How does a binder grip a surface that is part greasy and part charged? The site here, on the HTH-type transcriptional activator Btr from Methylobacterium, mixes leucine, valine and alanine on helices with aspartates, arginines and exposed loop backbone. Nonpolar groups benefit from being covered, while polar groups need a partner once they are shut off from water.

The target sequence: MLERGGGGGALTSSQRVSVAPAHVRRAEEYIRAHLDSVLSLPHLAEKAGSSMRSLQEGFRQFRDSTISDFILAQRLDRWRALILASDPEAKVGDLALSVGLGHLGRAAAAYRDRFGEAPSQTLRQRRR

The starting binder, a nanobody: EVQLVESGGGLVQAGGSLRLSCVASGIFLNVNFMAWYRQPPGNERDWVATIIKGKPFRADSVKGRFTVSRDNAKNTLYLQMNSLEPEDTATYYCWDVIRLIWGQGTLVTVSS

Residues are numbered sequentially along each chain, not by an antibody scheme. All structures and outcomes here are computed predictions, and real binding may differ. Each round makes one change to the baseline, the best design up to that point.

Q: The binder's T50, in CDR2, hydrogen-bonds to the backbone of A85 in a target loop. Tell me whether the T50L variant is predicted to gain or lose affinity.

A: It loses a great deal of predicted affinity, and the baseline stays. The model cannot place the variant reliably, so there are no new contacts to read. Leucine is larger and has no hydroxyl, so it probably forfeits the hydrogen bond and may crowd the loop too.

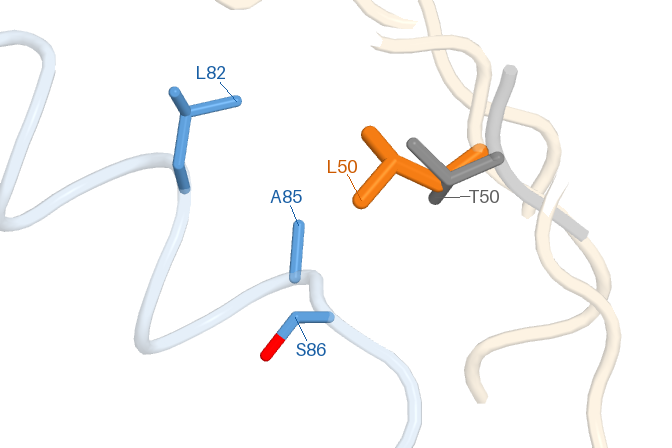
T50L near target L82, A85 and S86, with the old side chain in gray, the new one in orange and target residues in blue. Each close-up shows one of several predicted models, with close polar atoms joined by dashes; the text goes by what most predictions agree on, which may be fewer bonds.

Q: In CDR1, the binder's F28 rests against target E29 and Y30. Is F28S a predicted upgrade?

A: No, a downgrade, and it is dropped. The serine finds no lasting contact and the binder shifts. Its F57 now meets target A90, but its N30 loses a hydrogen bond to the backbone of target A33, and its K53 loses a salt bridge with target D36. The ring likely helps hold this edge of the starting interface in position.

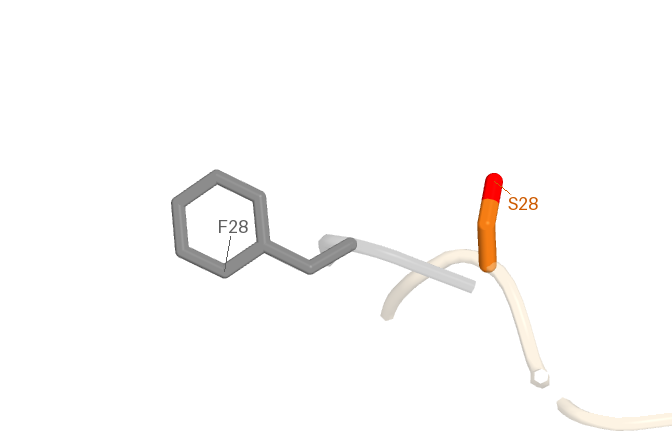
F28S, with the old binder laid onto the new pose and no target residue close enough to be drawn.

Q: The binder's I52, in CDR2, leans on L82 in a target helix. What is I52G expected to do to binding?

A: It greatly weakens predicted binding and is discarded. No trustworthy binding arrangement emerges. Glycine has no side chain with which to cover the target's leucine, and its flexibility may also loosen CDR2.

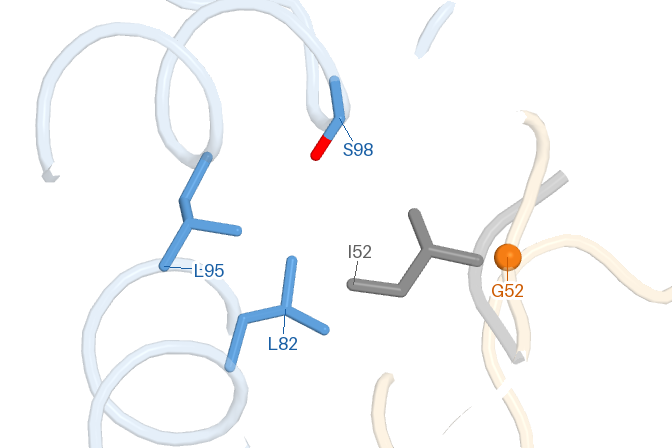
I52G near target L82, L95 and S98, with the variant laid onto the earlier design's pose.

Q: The binder's F33, in CDR1, lies against target L82, S98 and V99. Identify the predicted impact of F33I on binding strength.

A: Predicted binding strength falls sharply, so the baseline is unchanged. The model reaches no dependable picture of the complex, which leaves the cause uncertain. Both side chains are hydrophobic, so that property alone does not seem to satisfy this spot.

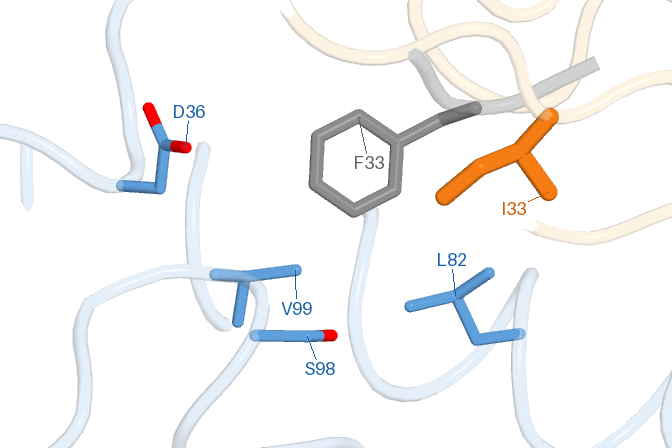
F33I near target D36, L82, S98 and V99.

Q: The binder's F57, in CDR2, only grazes D87 in a target loop. Is the target expected to be bound less tightly after F57H?

A: No, more tightly in the prediction, and F57H enters the baseline. The histidine settles against target S86 and D87 and hydrogen-bonds to the D87 backbone. The binder's R58 backbone also bonds to D87 and its W95 reaches target A81, although its W47 loses touch with D87. Histidine keeps a flat ring while adding polar nitrogens, which plausibly suits this polar loop.

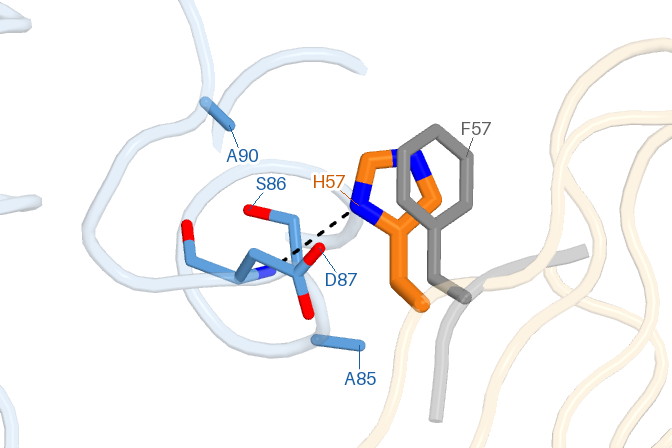
F57H near target A85, S86, D87 and A90.

Q: Return to the binder's F33, which covers target L82, S98 and V99. Tell me whether the F33H variant gains or loses predicted affinity.

A: It gains a great deal of predicted affinity, and the baseline now carries F57H/F33H. The histidine still touches target L82 and S98, trades V99 for D36, and hydrogen-bonds to both the backbone and the side chain of S98. A smaller, more polar residue seems to fit this border between greasy and polar surface better.

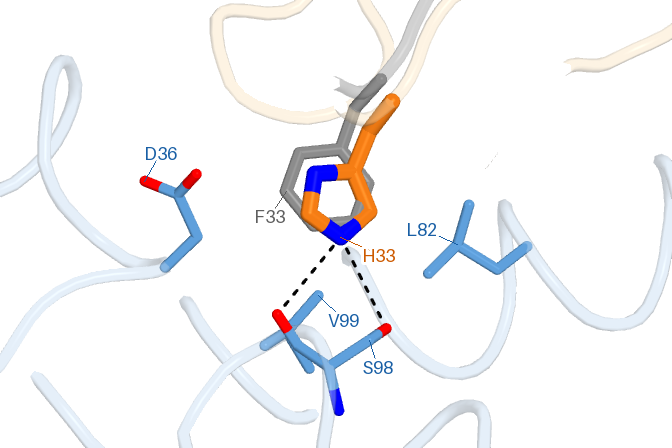
F33H near target D36, L82, S98 and V99.

Q: In CDR3, the binder's L100 sits against R78 on a target helix. Does the model make L100W an upgrade?

A: Yes, an upgrade, and the baseline becomes F57H/F33H/L100W. The tryptophan spreads over target D77, R78 and A81. Elsewhere, the binder's framework residue D60 gains a salt bridge with target R128. The broad ring probably helps by covering more of the helix, and aromatic faces generally pair well with arginine.

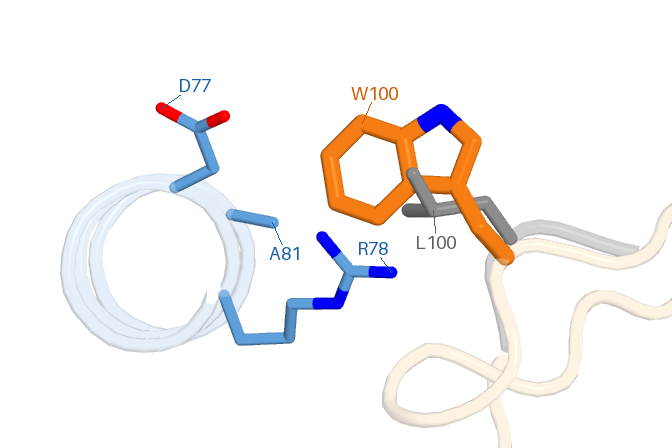
L100W near target D77, R78 and A81.

Q: The binder's I98, in CDR3, now touches target D36 and V99, while its backbone hydrogen-bonds to target R78. What does I98R do to predicted binding?

A: It weakens predicted binding greatly and is not kept. The arginine preserves the backbone bond and forms a salt bridge with target D36, but the packing against V99 goes, as does the bridge from binder D60 to target R128. The new charge pair apparently cannot repay the loss of a snug nonpolar fit, and the target's own arginines nearby may repel the added charge.

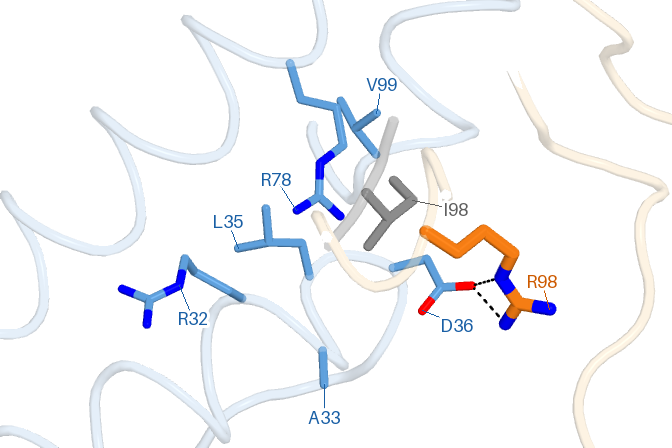
I98R near target R32, A33, L35, D36, R78 and V99.

Q: The binder's W100 covers target D77, R78 and A81. Identify the expected impact of W100E on binding strength.

A: Expected binding strength decreases, so tryptophan stays. The glutamate makes a salt bridge with target R78 but no longer reaches D77 or A81. At target D87, the binder's H57 gains a hydrogen bond and its R58 loses one. Covering this helix seems to be worth more than matching the charge of its arginine.

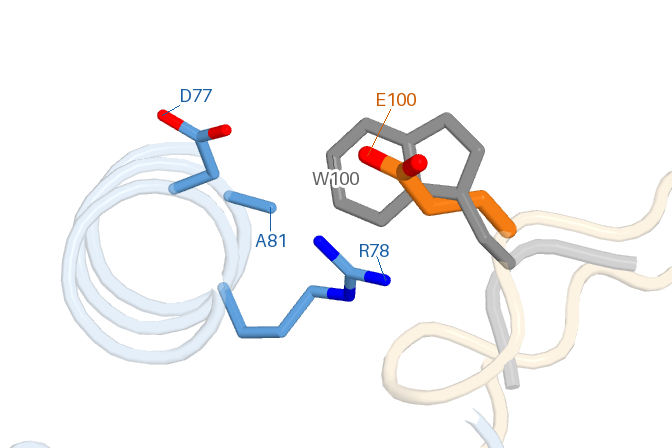
W100E near target D77, R78 and A81.

Q: The binder's H33 touches target L82 and hydrogen-bonds to target S98. Is the target predicted to be bound less tightly after H33T?

A: No, about equally tightly in the model, and the baseline keeps histidine. Threonine retains only the contact with target L82, so the bonds to S98 appear dispensable. Histidine and threonine are both more polar than phenylalanine and isoleucine, which may be what counts, although isoleucine was tried on an earlier baseline. The contacts alone do not explain the tie.

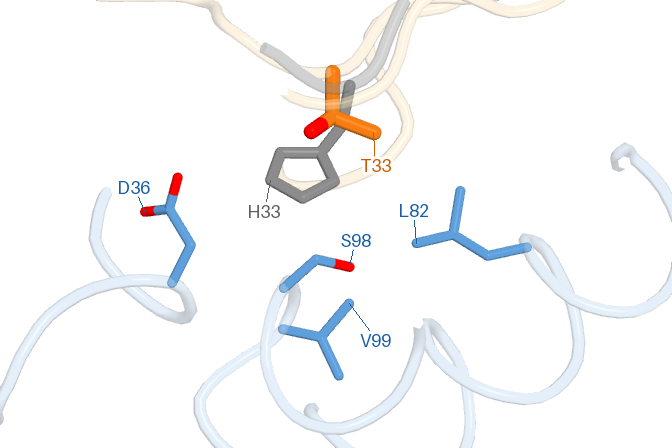
H33T near target D36, L82, S98 and V99.

Q: The binder's H57 lies along target S86 and D87 and bonds to the D87 backbone. Tell me whether the H57I variant is expected to gain or lose affinity.

A: It loses heavily in expected affinity and is set aside. The model finds no convincing way to seat it. Isoleucine has neither the flat ring shared by phenylalanine and histidine nor histidine's ability to hydrogen-bond, and both features may matter against this loop.

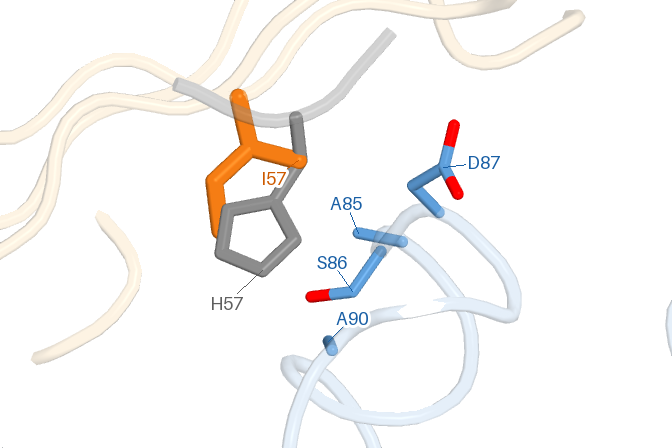
H57I near target A85, S86, D87 and A90.

Q: In the baseline, the binder's CDR1 residue N30 only brushes target D36. Is N30L an upgrade in the prediction?

A: No, more of a sidegrade, so asparagine remains. The leucine makes no consistent contact with the target. The salt bridge between binder D60 and target R128 disappears at no evident cost, suggesting that it contributes little.

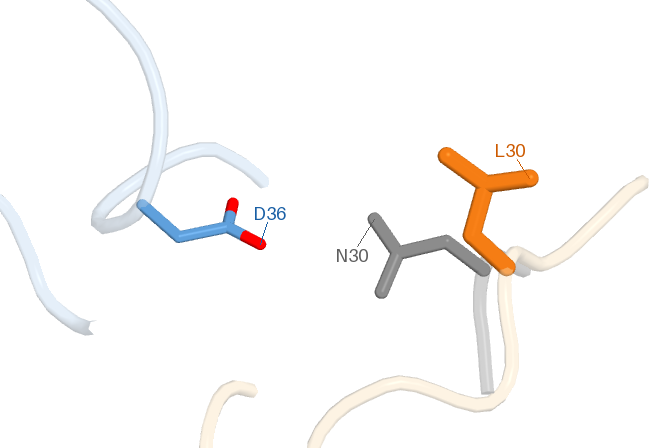
N30L near target D36.

Q: Take the same binder N30, at the fringe of target D36. What is N30R predicted to do to binding?

A: Nothing notable; predicted binding holds steady, as does the baseline. Arginine could in principle pair with the target's aspartate, but it never settles into a contact, and binder D60 parts from target R128. Position 30 probably now faces mostly solvent, where its chemistry matters little.

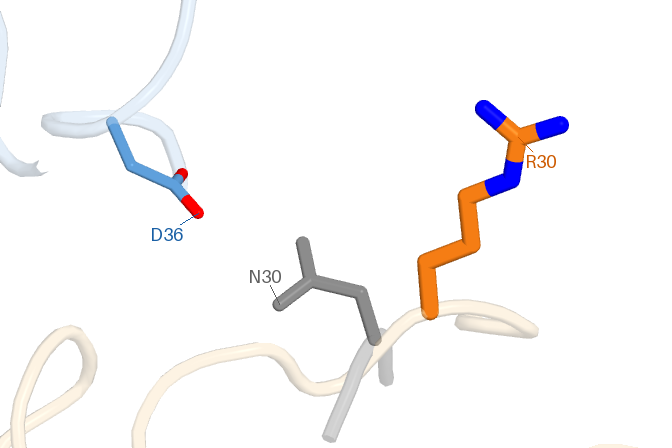
N30R near target D36.

Q: The binder's I52 now nestles against target L82 and L95. Identify the modelled impact of I52M on binding strength.

A: Modelled binding strength decreases, and isoleucine is retained. Methionine keeps both target leucines and adds S86, while binder D60 loses target R128. These contacts do not readily explain the drop. Taken with the glycine result, it suggests that this spot favors a firm, branched hydrophobic side chain over a flexible one or none.

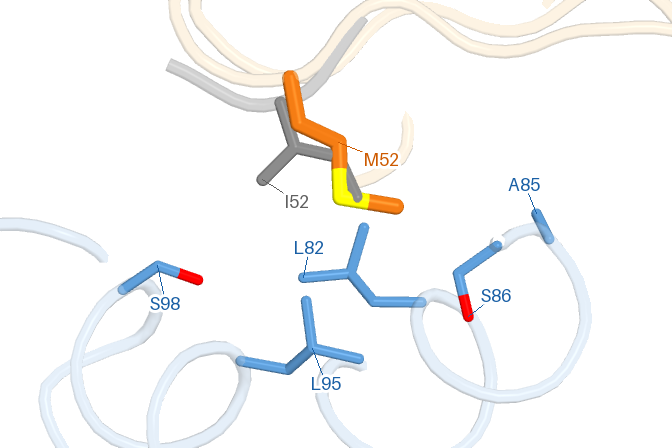
I52M near target L82, A85, S86, L95 and S98.

Q: The binder's R58, in CDR2, hydrogen-bonds through its backbone to target D87. Will the target be bound less tightly after R58H, according to the model?

A: No, the prediction is about equally tight, and the baseline is left alone. Histidine makes the same backbone bond, while binder D60 eases away from target R128. Because the bond comes from the main chain, the side chain likely has little say.

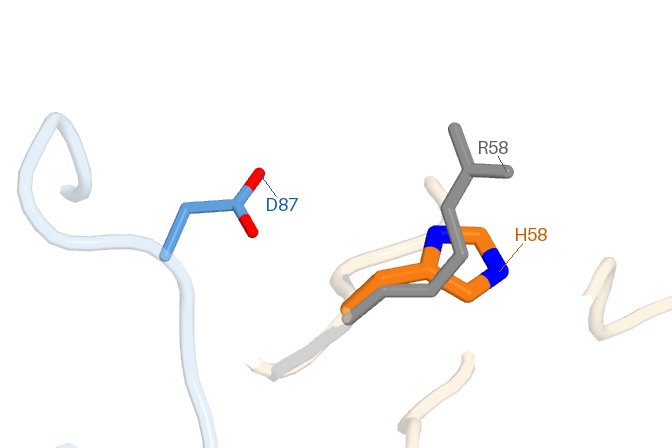
R58H near target D87.

Q: Consider again the binder's W100, spread across target D77, R78 and A81. Tell me whether the W100Q variant gains or loses affinity in the prediction.

A: It loses predicted affinity and is not carried forward. Glutamine touches only target R78. The binder's I98 also slips off target V99, and its D60 off target R128. Leucine, glutamate and glutamine all reach just the arginine and all trail tryptophan, which points to the ring's breadth as the likely advantage.

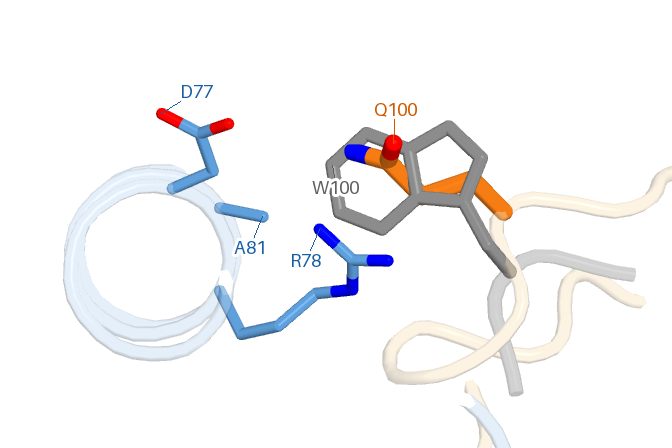
W100Q near target D77, R78 and A81.

Q: The binder's K53, in CDR2, now rests on target S98. Is K53D expected to be an upgrade?

A: No, a large downgrade, and lysine stays. The aspartate hardly reaches target S98. The binder's H33 loses its contact with target L82 and its bond to the S98 side chain, and its R58 loses the bond to target D87. A short acidic residue may be unwelcome so near target D36, with which the lysine paired in the starting design.

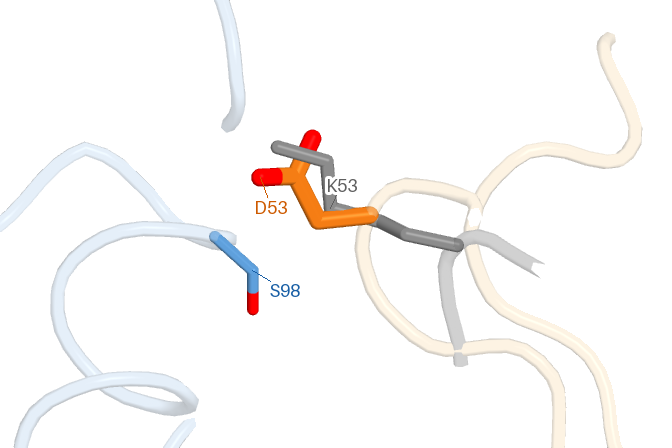
K53D near target S98.

The best design overall is F33H/F57H/L100W, predicted to bind far better than the start and with a confidently modelled interface.

Its sequence: EVQLVESGGGLVQAGGSLRLSCVASGIFLNVNHMAWYRQPPGNERDWVATIIKGKPHRADSVKGRFTVSRDNAKNTLYLQMNSLEPEDTATYYCWDVIRWIWGQGTLVTVSS

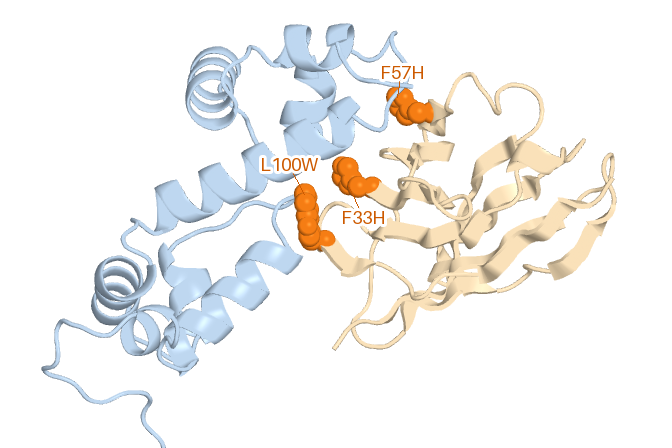
The whole final complex, with the target in pale blue, the binder in pale orange and the side chains changed from the start as orange spheres.

So what does this target want? The predictions favor nonpolar cover at the center, with the binder's I52 on target L82 and L95 and its I98 beside target V99. At binder position 33, next to target L82 and S98, they favor a modestly sized polar residue, with histidine and threonine about equal. Along the target loop from A85 to D87, they favor hydrogen bonds to the backbone, supplied by the binder's T50 and H57. They also favor a broad aromatic ring at binder position 100, over target D77, R78 and A81, and lysine over aspartate at binder position 53. The binder's F28 appears to help, at least in the starting pose, while its positions 30 and 58 tolerate the substitutions tried.

The predictions argue against putting aliphatic side chains at binder positions 33, 50 and 57, against emptying position 52 or making it more flexible, and against giving up a close nonpolar fit at 98 or 100 for the sake of a salt bridge.